# Reshaping a nanobody's interface with a ComF family protein

An exposed phenylalanine juts from a helix of the target, a ComF family protein from Bacillota, and met both the framework and CDR3 of the starting nanobody. All structures and outcomes here were computed, not measured, and real binding may differ.

Target: MDESTCKICLEKEQDIPISFFLDDEVIVCKKCLERFRVHKKTYRIHNVNYHILYEYDTWIEGLFFQFKEQRDIVLKDIFLYAEKDFLKKKLKSFDCIALCSGEEKRALRGFEPVLEIFKEVKEPIASPFYRTDSIKQSSLSKEQRKQIHCSLKKKICYPIRNRSRQLLLDDVITTGQTIKAALLLISCRDVLVLAAHPLWIEEHADDQIKHSFWK

Starting nanobody: QVQLQESGGGLVQAGGSLRLSCTVSGRTSDYDVFGWFRQAAGKGREFVAAMYAKDGITYHTDSVKGRFTISKDSAKNTMYLQMNSLKPEDTAVYYCAHRDWLDGGSRPFDFSNWGQGTQVTVSS

Numbering runs sequentially along each chain, not by an antibody scheme. Residues belong to the nanobody unless marked as the target's.

## CDR3 near target H197, and neighbouring CDR2

W101→E/S112→N was predicted to impair binding severely. W101 had lain against target H197 and L199, hydrogen-bonding to the histidine, while S112 only grazed target S138. The mutant could not be placed reliably, perhaps because a carboxylate replaces a broad aromatic ring poorly.

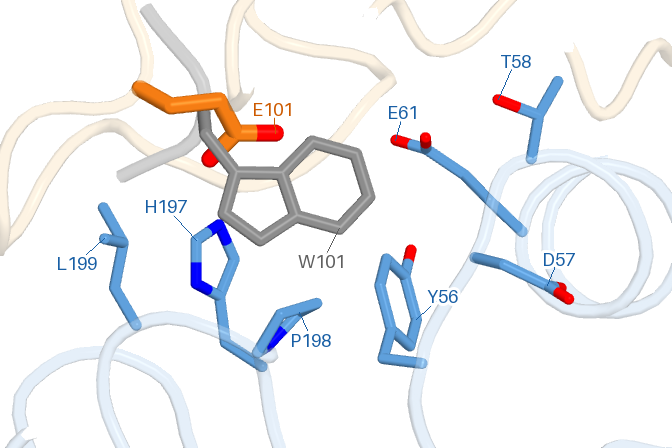
W101→E with target H197, P198 and L199, showing the old side chain in gray, the new in orange and the target in blue. Throughout, dashed lines are the polar contacts of just the one model drawn; the text follows the consensus of the predictions, so the two can differ.

I57→A/Y59→L/W101→R also greatly impaired predicted binding, leaving no dependable pose. I57 had rested on target D57, T58 and W59, and Y59 had hydrogen-bonded to target Q66. Reduced packing, the missing hydroxyl or the lost tryptophan could each be responsible.

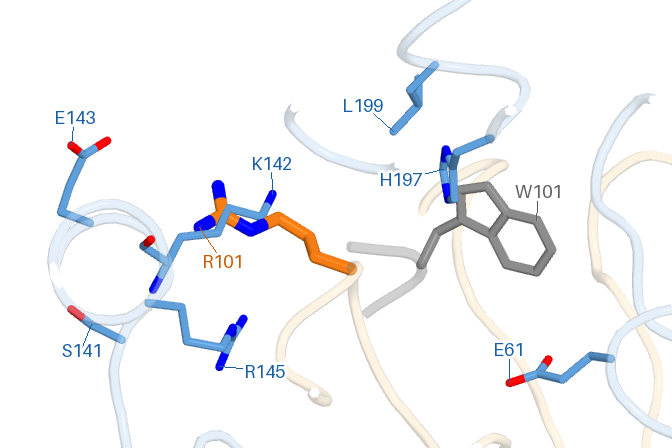
W101→R with target E61, R145, H197 and L199.

Y52→I/G105→A was predicted to impair binding. Y52 had covered target D57, T58 and P198, and G105 had skimmed target Y56, V172 and T174. The new arrangement was uncertain, but branched isoleucine may fit badly where a flat ring lay.

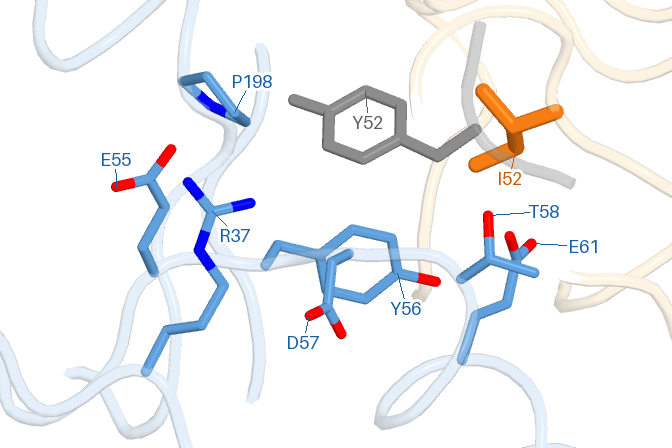
Y52→I with target D57, T58 and P198.

For K54→N/G105→W, the predicted impairment was large. Asparagine cannot reproduce K54's salt bridge to target E202, and tryptophan probably needed more room than glycine left. No reliable pose emerged to separate these explanations.

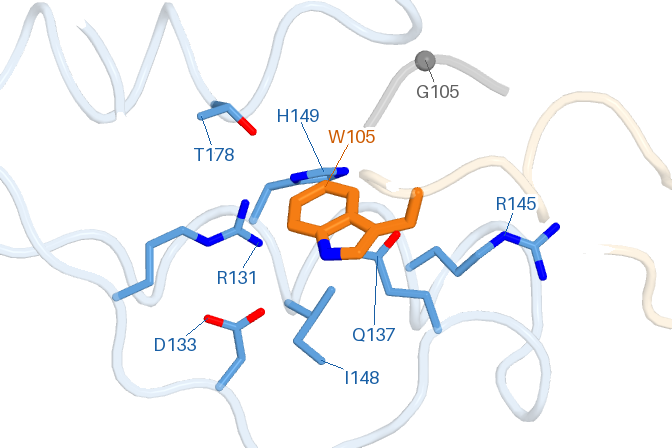
G105→W with target Q137, R145 and I148.

D55→N/W101→L/R107→G sharply impaired modelled binding, and the complex was unresolved. The edits removed the charge paired with target R37, the ring against target H197 and an arginine touching target E69. Any relief from taking that arginine away from the similarly charged target K105 was apparently insufficient.

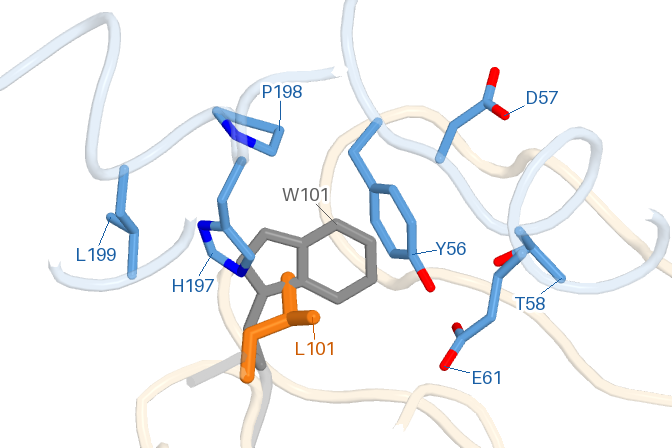
W101→L with target H197, P198 and L199.

## The target's D57–W59 stretch and two arginines

Y52→D/I57→S/S106→N was predicted to improve binding and became the best design so far. D52 kept the backbone hydrogen bond to target T58 and added one through its side chain. Where isoleucine had mostly packed, S57 hydrogen-bonded to target D57 and the backbone of target W59. Position 106 made only glancing contacts before and after. Small polar groups plausibly suit this start of a helix, where backbone groups need partners, though no edit was isolated.

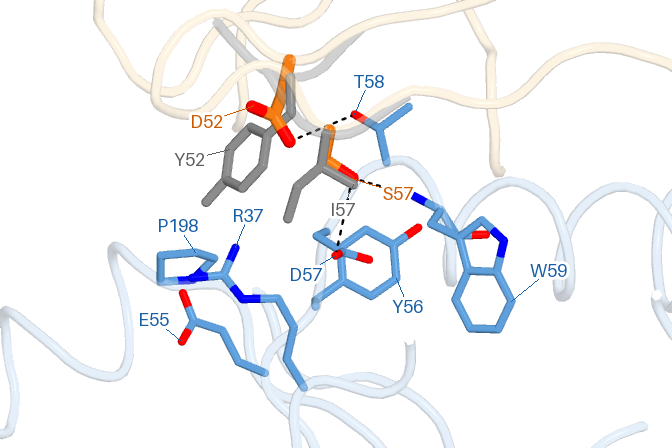
Y52→D/I57→S with target D57, T58 and W59.

Added to that design, D55→S/D103→F improved predicted binding and was carried forward. Position 55 lost its salt bridge to target R37, and position 103 its backbone hydrogen bond to target R145, each now merely brushing its former partner. D52 also sat near the like charge of target D57. These contacts do not explain the gain.

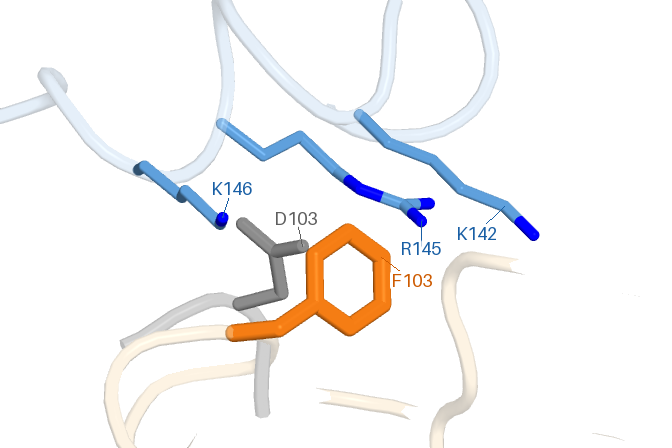
D103→F with target K142, R145 and K146.

## The target's E61 helix and the patch around L199

Y31→M/R99→F was expected to impair binding greatly. Y31 had spanned target H197, P198 and L199 and hydrogen-bonded to target E202, while R99 formed a salt bridge with target E61. Neither nonpolar replacement can supply those polar interactions, which may be why no convincing pose appeared.

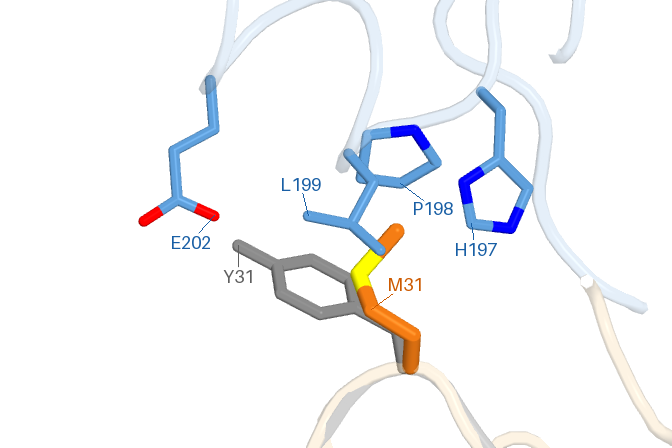
Y31→M with target H197, P198, L199 and E202.

A large predicted impairment followed S57→A/R99→L/F103→L, whose placement was also doubtful. Alanine lacks the hydroxyl that engaged target D57 and W59, and leucine cannot balance the charge of target E61. F103 had little contact to lose.

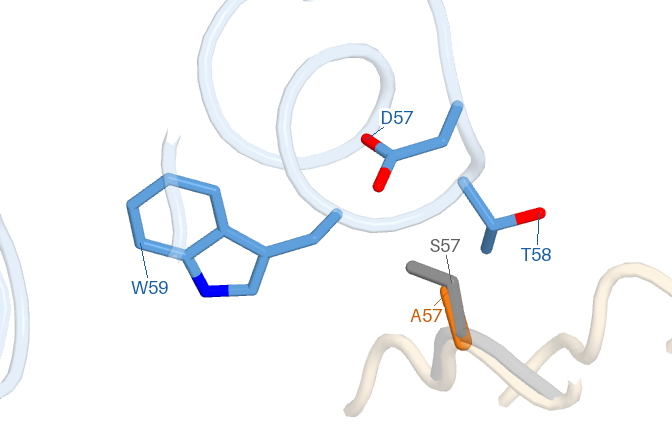
S57→A with target D57, T58 and W59.

D52→Y/W101→L/P108→F strongly impaired computed binding and gave no trustworthy complex. It removed the carboxylate bonded to target T58, shrank the side chain against target T174, H197 and L199, and replaced the compact proline nestled on target F64 and F65. Since the starting design accommodated Y52, the CDR3 edits seem likelier causes.

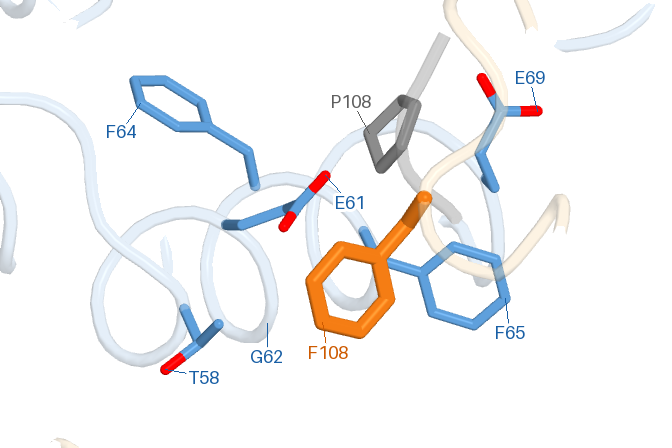
P108→F with target E61, F64 and F65.

D100→V/W101→Y was predicted to impair binding heavily, again without a settled pose. D100 had no consistent target partner. Tyrosine may be too small to cover target T174, H197 and L199 as tryptophan did, or valine may have distorted the loop.

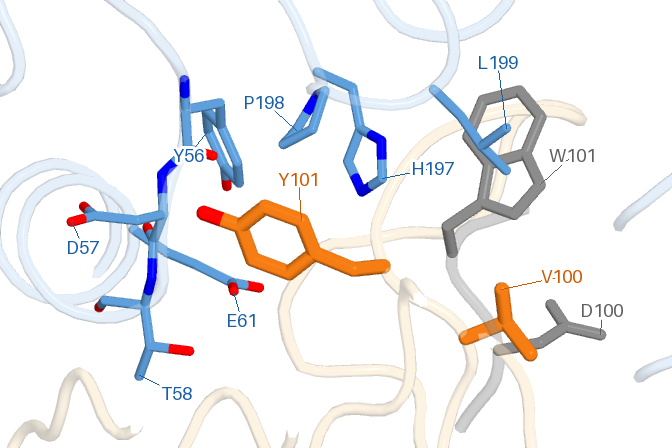
D100→V/W101→Y with target E61, H197 and L199.

## CDR2 beside target R35

M51→L/T58→N left predicted binding essentially unchanged and was not kept. Position 51 still just reached target T58, and the nanobody's position 58 still hydrogen-bonded to target R35. That bond used the nanobody's backbone, which probably explains why it survived a new side chain.

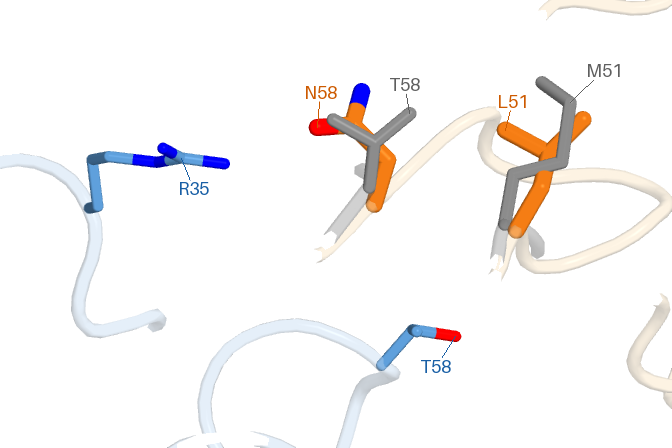
M51→L/T58→N with target R35 and T58.

## CDR3 between target F65 and T174

With D100→E/P108→K/S112→H, modelled binding was greatly impaired. Positions 100 and 112 had no lasting contacts in either form, while K108 lost proline's packing against target F64 and F65. A flexible, charged chain probably suits that aromatic patch poorly. New contacts elsewhere, with target R35, L63 and Q66, did not compensate.

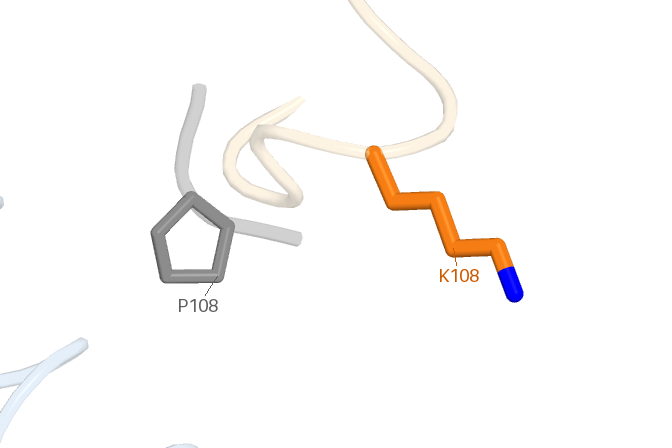
Close-up of the nanobody edit P108→K.

Y31→R/G105→P was predicted to impair binding. R31 formed a salt bridge with target E202 but gave up tyrosine's packing across target H197 to L199. P105 gained contact with target Y56 and T174, and R107 paired with target E69. The lost ring, or proline's constraint on the loop, may have outweighed these additions.

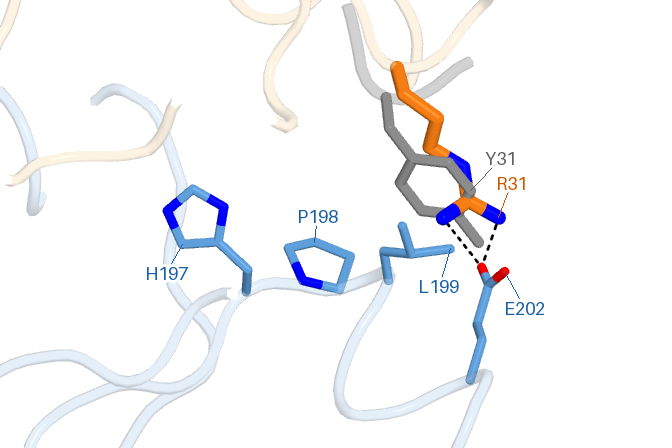
Y31→R with target H197, P198, L199 and E202.

G104→D/G105→A was predicted to improve binding and became the best design so far. Where glycine had no regular partner, D104 formed a salt bridge with target K105 and leaned on target Q137. Position 105, previously just grazing target T174, now packed against target V172 and hydrogen-bonded through its backbone to target K68. Nearby, F103 settled onto target Y56 and T174, and the N106 backbone bonded to target R109.

Replacing two glycines may have steadied the loop. The result also points to Y52→I as the problem in the earlier mutant carrying G105→A, although the surrounding sequence differed.

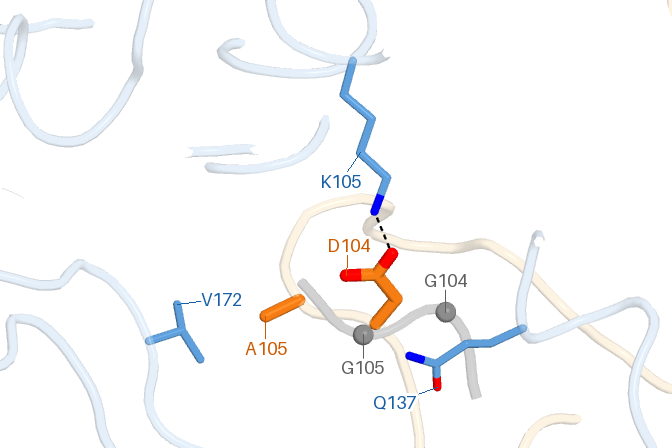
G104→D/G105→A with target K105, Q137 and V172.

## The F109 end of CDR3, and S57

S57→H/F109→K severely impaired predicted binding, leaving the pose undetermined. F109 had lain across target T58, E61, G62 and F65, a surface that lysine would probably cover poorly. Histidine may also have been too bulky for serine's place beside target D57.

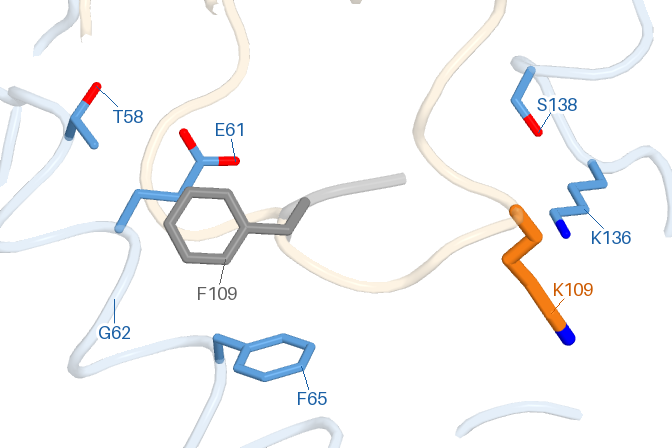
F109→K with target T58, E61, G62 and F65.

S57→T/D110→E made no appreciable difference to predicted binding and was set aside. T57 touched target D57 and W59 without serine's hydrogen bonds. E110 preserved the salt bridge to target K136 and traded a hydrogen bond with target S138 for packing. Added contact may have offset the lost bonds.

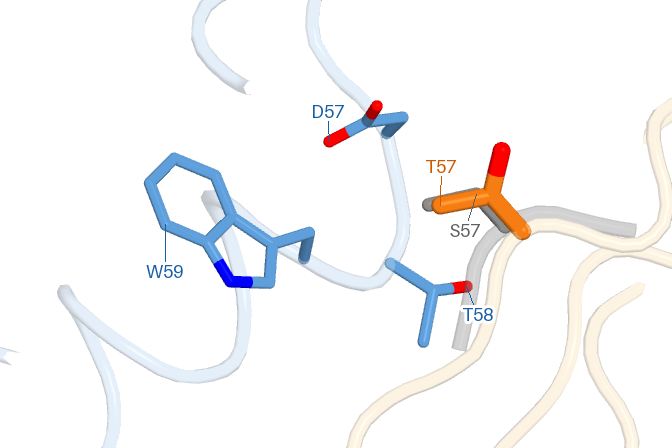
S57→T with target D57, T58 and W59.

D104→L/F109→H was predicted to impair binding by a wide margin, with no credible pose. Leucine removed the charge facing target K105, while histidine offered the helix around target G62 a smaller, more polar ring. Either could account for the loss.

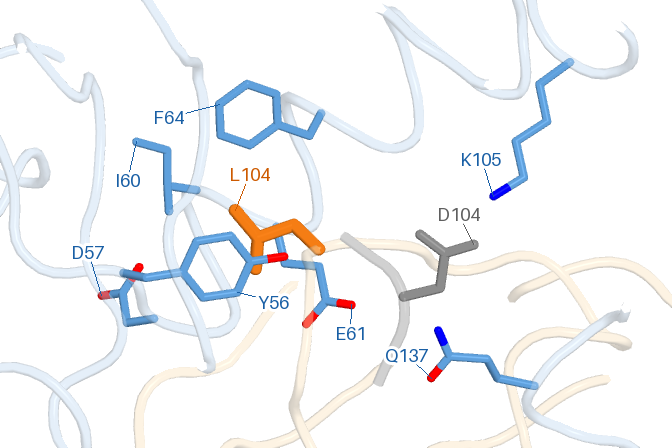
D104→L with target F64, K105 and Q137.

## The whole interface

The best design overall carried Y52→D/D55→S/I57→S/D103→F/G104→D/G105→A/S106→N. It was predicted to bind far better than the starting nanobody, with a confidently modelled interface.

Final nanobody: QVQLQESGGGLVQAGGSLRLSCTVSGRTSDYDVFGWFRQAAGKGREFVAAMDAKSGSTYHTDSVKGRFTISKDSAKNTMYLQMNSLKPEDTAVYYCAHRDWLFDANRPFDFSNWGQGTQVTVSS

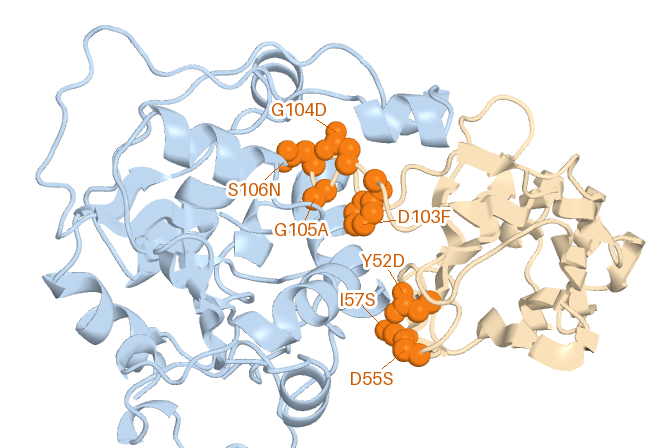
The final complex, with the target pale blue, the nanobody pale orange and side chains that differ from the start as orange spheres.

The predictions favor rings on two target patches: Y31 and W101 around target H197 and L199, and P108 and F109, supported by F47, around target F65. Y59 lies along the same helix as that phenylalanine. Around this core they favor matched charges, with R99 facing target E61, D104 facing target K105 and an acidic residue at 110 facing target K136. Small hydrogen-bonding side chains at 52 and 57 appear to suit the target's D57–W59 stretch, while F103 and a compact A105 fit against target Y56, T174 and V172.

The predictions disfavor replacing W101, P108 or F109, removing the charge at 99 or the ring at 31, and putting tryptophan or proline at 105. Every mutant combined edits, so these preferences are inferred from patterns across mutants and are not established for any single residue.